Student: A phenylalanine stands on a strand of this binding site, close to a tyrosine and an isoleucine. It belongs to the target, an M23 family peptidase: MPVEIASSCGIKIYAQLSNRVTFFNSPYPAHFEHKAVDIYPFSHDAPSPVEGNVTYIYEFIAPRTKQFQMPTKEYLIAIQTPVTSEYLVRILHVKPIVKVGDCVKVGQTLGEMVKNGHFDSWTDRHMHVEIRPRDNLIRAKGGMPIFASLKWEKFYGVLPASSFQGKVVVQRPNYTLLKGPTARMGLFSGLPVTVGKGIGILDGGLPHYGFGGVLTRVRAEIGDPVYIEEVRIGHVTKIYSDGFARFEAEPFSVKLDNFSMKGISCYMGLSGDFMWKLIPQDGKRMSLKDKASVIISS

The starting minibinder has 84 residues: MSQVELLLKVDAFLKRRPDLEDIEKIQNAFFYAMRYGDEEDDELVRQAIEAVRAGDEERLKRLLLEAERVAYEKFKAFREQYFD

Folding the sequences together gives this model.
């Protein structure tokens, strides 16, 4: 069931209720500037986040990195929505089954999501969505601001107790995916954090990317500290009108049971539980049970 | 001229030239020069269009090599800022 998760320039951006979403969990400028949203569908199929006509498709070679040393392909899909001709929806990381000229509806598959040199262990298979001026479709910078949907006004429940146990969902040599304590801020669910004197939910790959986002009901202030439990993980540096604040990351340590982690990657959910990803300090095989303790320290 | 119009013109030229080696690498170089470059780097794409209109294959080849160099340097600088 599609739900509006964000908007920009009159264009509504939709995800499926089962999806995860992130606004700040990425090293790229569009996310740092709150001008993009990543949508993580359940399957490898990429449901269109908008309705409209496919106006442009461009295939190119993704950059080489330590993790992707062989050439890998990347794709740009542009969609013009009925609401405006001045702005286009730009979608990356989807190998298209659609063609230029096709009409698509919200939730209609655009193709299959791909991983390539734009990905690392801190993220997961997703589609990257921006709203672009028609004459600035290609440049990395210059996208339009994204506004997370505030249509769902919900009361925050009591924060989870200090015992953080995560249910192990996926275990791989380079990451472990967990379900854990959940708070809700409107439509979005995520890892609860304290921001100044208020409560928010966390969005980011920390401390790795050097910044993250928090979504709060009570407007944050620049300089507000951000805590997971009682451990400071950063401070607010930018405030947005949609309830998000960006924060600069500060050092902290993460353990999963007895195993040292490089940090955590948090994804927000839309229908309840969120998932977080823990990145091992080294590649040693871990013997984890169904549940594991997450320990944050500074 | 918009960035999309510039890329479409280069793509049309390359489609008429299946004899060129590494077409995907050439397309990628212009895409990345536009993506991570500034307005001065967009000049390479404009000059490439002039070369296409003039049928100047040697000029186009030189411009494509320069675009690849620019794309590599700009992308490397971006990654050093955000990745270690």
């Amino acid at each position: 069931m599609p739900v509006e998760i964000a908007s920009s320039c009159g264009i509504k951006i939709y995800a499926q209720l089962s999806n995860r979403v992130t606004f700040f969990n990425s090293p790229y400028p569009a996310h740092f500037e709150h001008k993009a949203v990543d949508i993580y569908p359940f399957s490898h199929d990429a449901p269109s986040p908008v309705e409209g006509n496919v106006t442009y498709i461009y295939e190119f070679i993704a950059p080489r990195t330590k993790q992707f040393q062989m050439p890998t392909k990347e794709y740009l899909i542009a969609i013009q929505t009925p609401v405006t001709s001045e702005y286009l929806v730009r979608i990356l990381h989807v190998k298209p089954i659609v063609k230029v000229g096709d009409c698509v509806k919200v939730g209609q598959t655009l193709g299959e999501m791909v991983k390539n040199g734009h990905f690392d262990s801190w993220t997961d298979r997703h589609m990257h969505v921006e709203i672009r001026p028609r004459d600035n479709l290609i440049r990395a910078k210059g996208g339009m601001p994204i506004f997370a949907s505030l249509k769902w006004e919900k009361f925050y429940g009591v924060l989870p107790a200090s015992s953080f146990q995560g249910k192990v969902v996926v275990q791989r040599p380079n990451y472990t995916l967990l379900k854990g304590p959940t708070a809700r801020m409107g439509l979005f669910s995520g890892l609860p954090v304290t921001v100044g004197k208020g409560i928010g939910i966390l969005d980011g790959g920390l401390p790795h990317y050097g910044f993250g986002g928090v979504l709060t009901r009570v407007r944050a202030e620049i300089g507000d500290p951000v805590y997971i439990e009682e451990v400071r993980i950063g401070h607010v540096t930018k405030i947005y009108s949609d309830g998000f604040a960006r924060f600069e990351a500060e050092p902290f340590s993460v353990k999963l049971d007895n195993f040292s982690m490089k940090g955590i990657s948090c994804y927000m959910g839309l229908s309840g539980d969120f998932m977080w990803k823990l990145i091992p300090q080294d590649g040693k095989r871990m013997s984890l049970k169904d549940k594991a303790s997450v320990i944050i320290s500074s | 001229m918009s960035q999309v119009e510039l890329l479409l013109k280069v793509d049309a030229f390359l489609k008429r030239r299946p004899d060129l080696e590494d077409i995907e690498k050439i397309q990628n170089a212009f895409f990345y020069a536009m993506r991570y470059g500034d307005e001065e780097d967009d000049e390479l794409v404009r000059q490439a269009i002039e070369a296409v209109r003039a049928g100047d294959e040697e000029r186009l080849k030189r411009l494509l090599l320069e675009a690849e160099r620019v794309a590599y340097e700009k992308f490397k600088a971006f990654r050093e800022q955000y990745f270690d």

Tutor: Every structure and binding outcome here is a computational prediction, not a measured result.

Student: What happens with Q3E in the binder's first helix and F75N in its fourth?

Tutor: The candidate ranks about level with the start, which remains the baseline. E3 keeps glutamine's hydrogen bonds to the target backbone at I138 and R139, adding others to N136 and L137. N75 only grazes target P63, where phenylalanine rests. A gain and a loss might cancel, or both swaps might matter little.

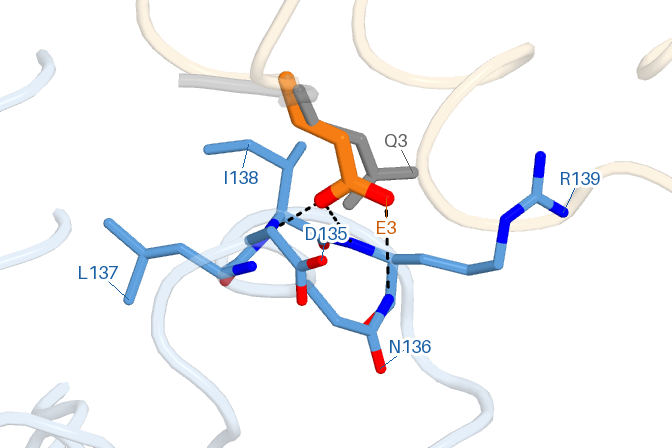
Q3E is shown with the old side chain gray, the new one orange, and target residues D135 to R139 blue. Throughout, dashed lines are the polar contacts of just the one model drawn; the text counts only contacts that most of the models share.

Student: And Q3E alone?

Tutor: Again the ranking hardly moves, so Q3 stays. Both side chains bond to the target backbone at I138 and R139, and glutamate's extra bond to L137 brings no evident benefit. This suggests F75N also costs little here.

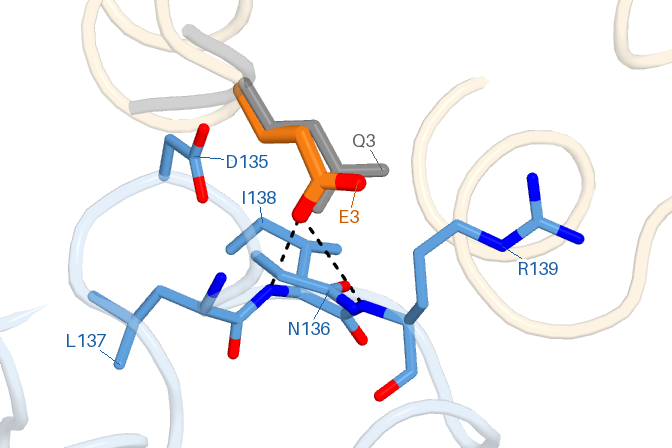
Q3E is shown beside target N136, L137, I138 and R139.

Student: What about F31Y in helix 2 with K76E in helix 4?

Tutor: That is a predicted gain, and both swaps enter the baseline. Y31 lies against target Y58, F60 and I138, as phenylalanine does, keeping a ring on this hydrophobic patch. Binder position 76 has no steady contact before or after, so these contacts don't reveal which swap helps.

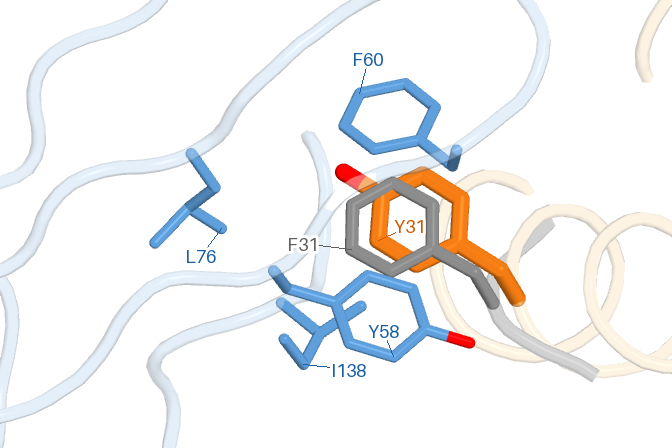
F31Y is shown among target Y58, F60, L76 and I138.

Student: How does Y36E in helix 2 fare?

Tutor: It ranks worse. Tyrosine leans on target A140, which glutamate scarcely reaches. A charged group is probably a poor replacement for a ring beside that small nonpolar residue.

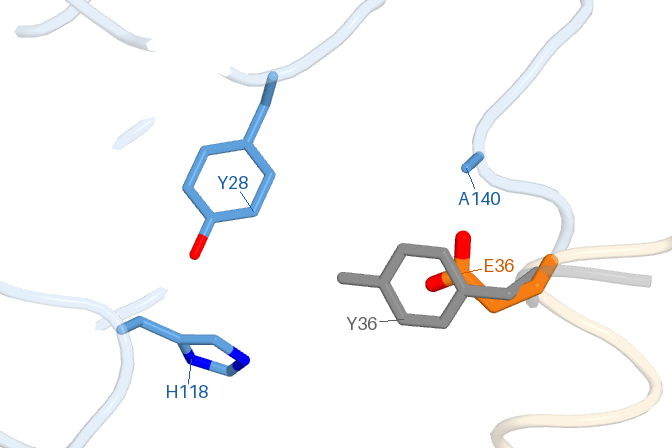
Y36E appears with target Y28, H118 and A140.

Student: And D38L, in the loop after helix 2?

Tutor: It makes a poorer predicted binder. The backbone of D38 hydrogen-bonds to target R139, whereas leucine makes only glancing contact. Aspartate may help shape the loop for that bond, and its charge suits a nearby arginine.

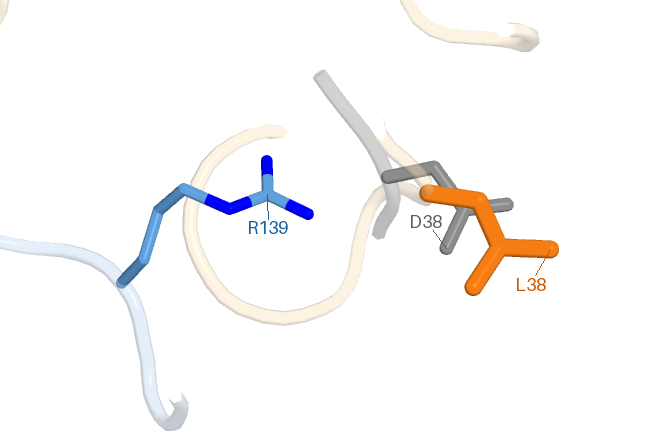
D38L appears beside target R139.

Student: Suppose Q3I is combined with R35N in helix 2?

Tutor: The predicted loss is large. In the baseline, Q3 bonds to the target backbone at I138 and R139, and binder R35 at I138 and A140. The candidate cannot be placed reliably, so its contacts are unknown. Isoleucine's side chain cannot hydrogen-bond, but either swap could be responsible.

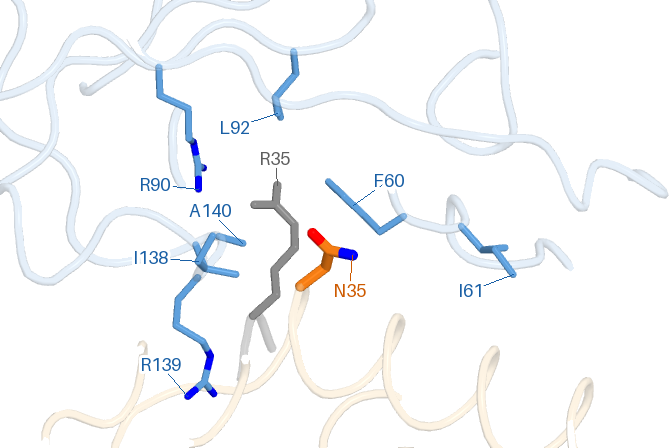
R35N is drawn with target residues including R90, I138, R139 and A140.

Student: What of N28S in helix 2 with D41A in helix 3?

Tutor: This candidate ranks far better and becomes the baseline. Like asparagine, serine touches target I61 and bonds to its backbone, while binder position 41 has no steady contact either way. Elsewhere, Q3 trades its bond to target R139 for bonds to N136 and L137. The smaller serine may fit the strand more comfortably, though the credit belongs to the pair.

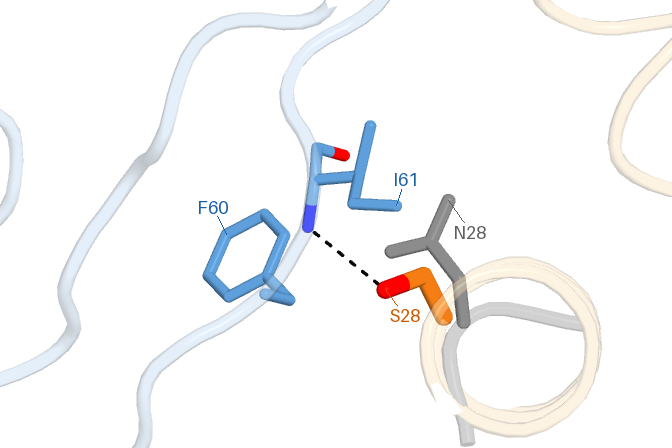
N28S is drawn beside target F60 and I61.

Student: How about D11Y in helix 1 with Q27W in helix 2?

Tutor: By the model, it is far less likely to bind. Q27 hydrogen-bonds to target Y58; tryptophan lies against Y58 and F60 but gives up that bond. Binder E24 also loses its salt bridge to target K73. Binder position 11 makes no steady contact in either form, yet it cannot be cleared of blame.

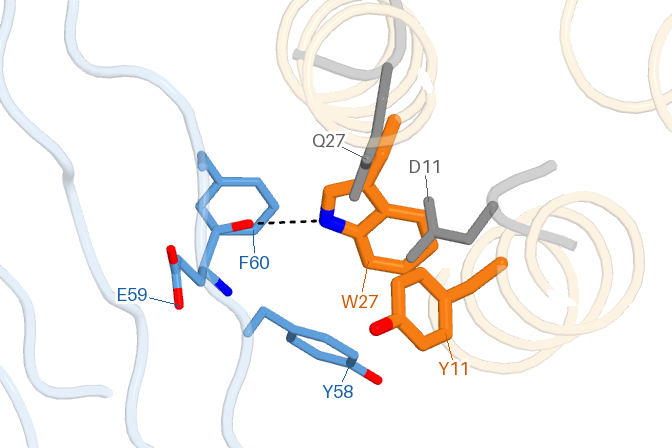
Q27W and D11Y are shown with target Y58, E59 and F60.

Student: What does Y32A in helix 2 do?

Tutor: It ranks far worse. Tyrosine covers target F60 and bonds to the backbone of I61, and alanine does neither. This position seems to need a side chain long enough to supply that packing and polar contact.

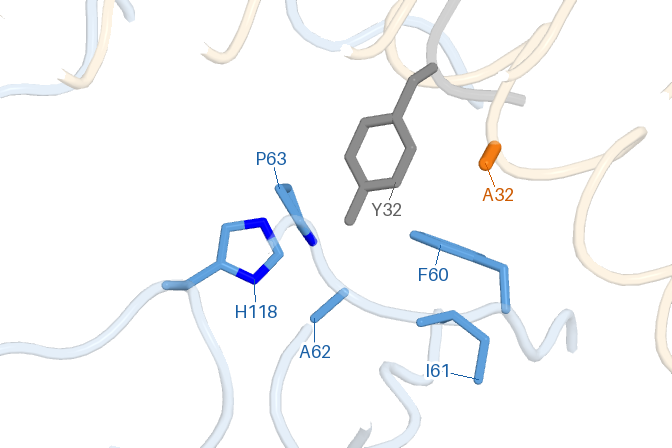
Y32A appears with target F60, I61, A62, P63 and H118.

Student: And Y31F together with R35E?

Tutor: That pair is a predicted loss. Glutamate removes a positive charge near target R90, keeps the backbone bond to A140 and adds a hydrogen bond to target Y28. F31 retains tyrosine's partners and adds target L76. However, binder Y36 slips off A140, and binder F75 off Y28. Appealing local chemistry doesn't guarantee a better whole.

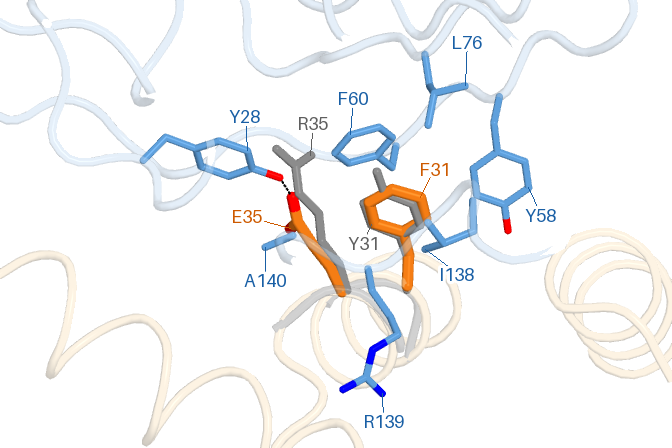
R35E and Y31F appear with target residues including Y28, Y58, F60 and A140.

Student: What about F83H, in the binder's tail?

Tutor: It gives a better predicted binder and joins the baseline. Phenylalanine sits against target P27, Y28 and H118 to D120, whereas histidine moves to T65, K66 and Q67. That polar stretch plausibly suits a polar ring. Helix 4 also gains contacts, with Y72 bonding to the backbone of target A62 and E76 meeting target P63.

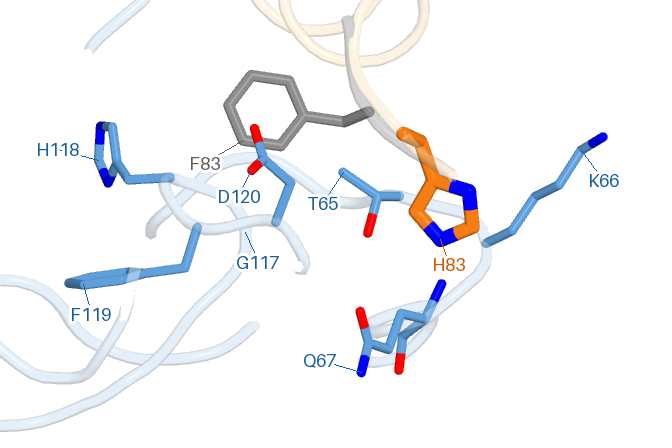
F83H is shown with target T65 to Q67 and G117 to D120.

Student: How do S28F and F75V do together?

Tutor: They rank far worse. F28 spreads over target I61, A62 and P63 but lacks serine's bond to the I61 backbone, and binder Y32 loses its bond there too. F75 nestles among target Y28, P63 and H118, while valine just brushes P63. Either change could account for the drop.

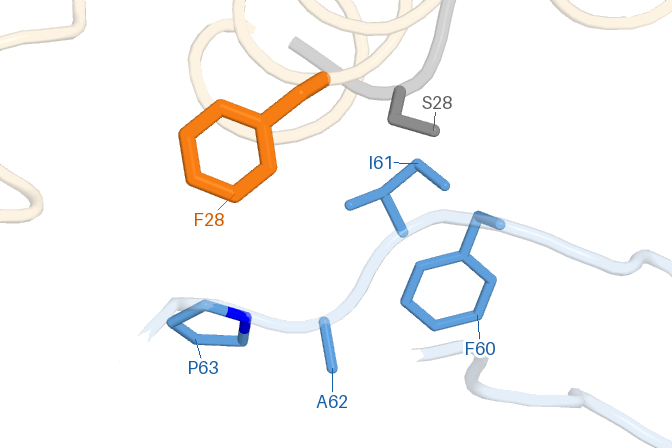
S28F is shown beside target F60, I61, A62 and P63.

Student: And L7Y in helix 1?

Tutor: A large predicted loss follows. Leucine fits against target Y58 and I138. Tyrosine keeps both, reaches F60 and bonds to the E59 backbone, but the binder shifts, costing Q3 its bonds to target N136 and L137. The ring is probably too bulky for the original arrangement.

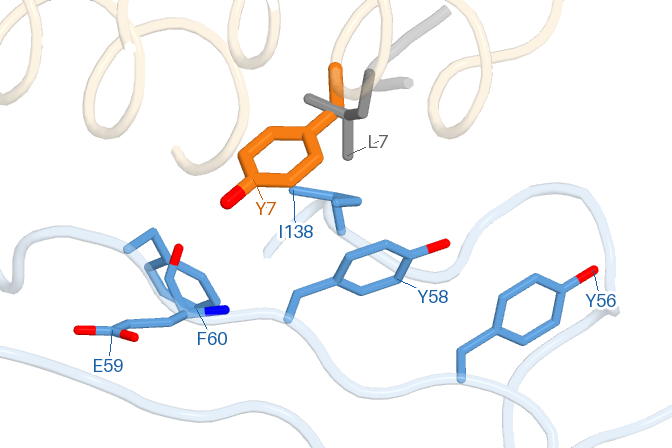
L7Y is drawn with target Y56, Y58, E59, F60 and I138.

Student: What happens with S28I and H83E?

Tutor: The result is a much poorer predicted binder. Isoleucine still touches target I61 but loses the backbone bond and the contact with F60. E83 exchanges histidine's contacts along target T65 to Q67 for a salt bridge with K66. The two effects can't be separated here.

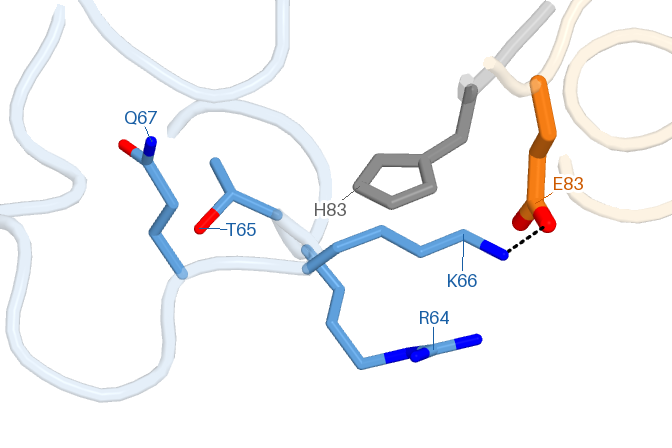
H83E is drawn with target R64, T65, K66 and Q67.

Student: How does V4I in helix 1 compare?

Tutor: It ranks far worse. Valine touches only target Y56, while isoleucine also reaches Y58, L137 and I138. Meanwhile binder S28 leaves target F60, and binder Y72 leaves A62 and P63. One extra carbon may be enough to nudge the other helices out of place.

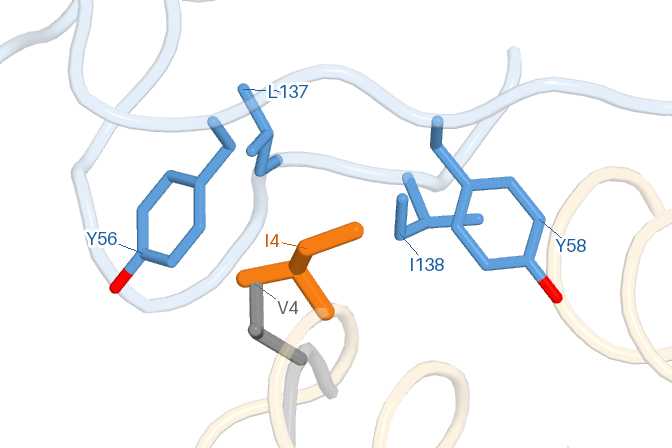
V4I appears among target Y56, Y58, L137 and I138.

Student: And Y31F by itself?

Tutor: By the model, it is far less likely to bind. Both rings meet target Y58, F60 and I138, and phenylalanine adds L76. Only the hydroxyl is removed, so it appears to matter, although the contacts don't explain why.

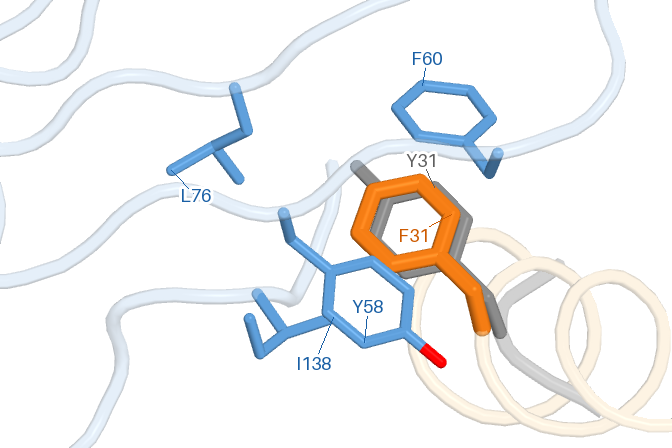
Y31F appears among target Y58, F60, L76 and I138.

Student: What does S28Q give?

Tutor: It gives a large predicted loss. Glutamine keeps the bond to the backbone of target I61 but loses contact with F60, and binder Q27 parts from target Y58. The bond alone is apparently insufficient, and small size probably matters too.

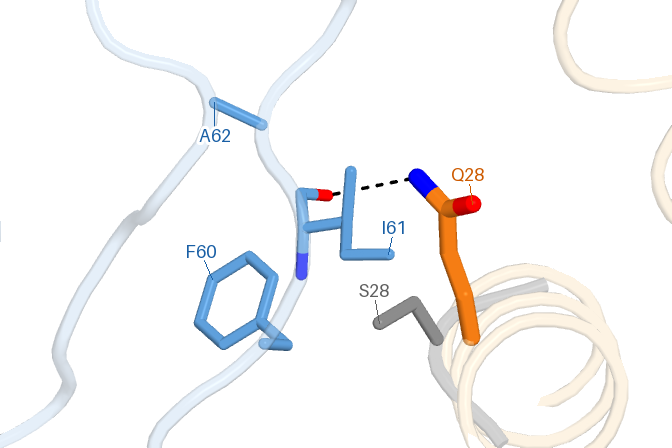
S28Q is shown beside target F60, I61 and A62.

Student: Which design ranks best overall?

Tutor: The one carrying N28S, F31Y, D41A, K76E and F83H ranks far better than the start, with a confidently predicted interface. Its sequence is: MSQVELLLKVDAFLKRRPDLEDIEKIQSAFYYAMRYGDEEADELVRQAIEAVRAGDEERLKRLLLEAERVAYEKFEAFREQYHD

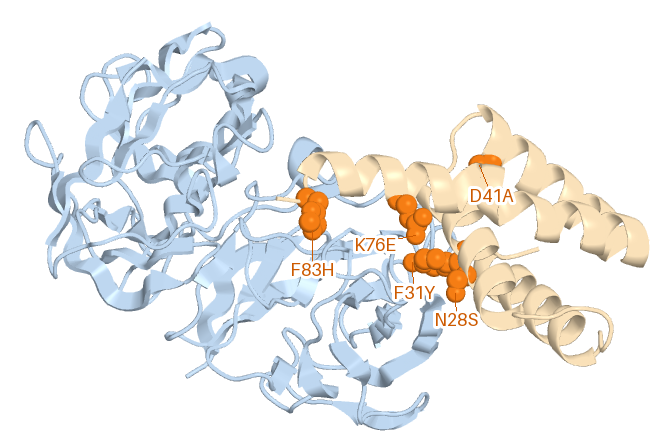
The whole final complex is shown with the target pale blue, the binder pale orange, and side chains that differ from the start as orange spheres.

Student: So what does this target want from a binder?

Tutor: The predictions favor helix 2 lying along target Y58 to I61, with tyrosines at binder positions 31 and 32, a small hydrogen-bonding serine at 28, and Q27 bonded to target Y58. On helix 1 they favor modest aliphatic side chains, V4 and L7, and glutamine or glutamate at position 3. Binder R35, Y36 and D38 are best kept near target R139 and A140, where binder D42 forms a salt bridge to the arginine.

In the final model, binder F75, E76 and R79 gather around target P63, with salt bridges from E76 to target R64 and from R79 to target D120. Histidine is preferred to phenylalanine at binder position 83.

The predictions argue against extra bulk at 4, 7 or 28, removing the hydroxyl at 31 and trimming away the ring at 32. Be wary of any added contact that displaces others across the interface.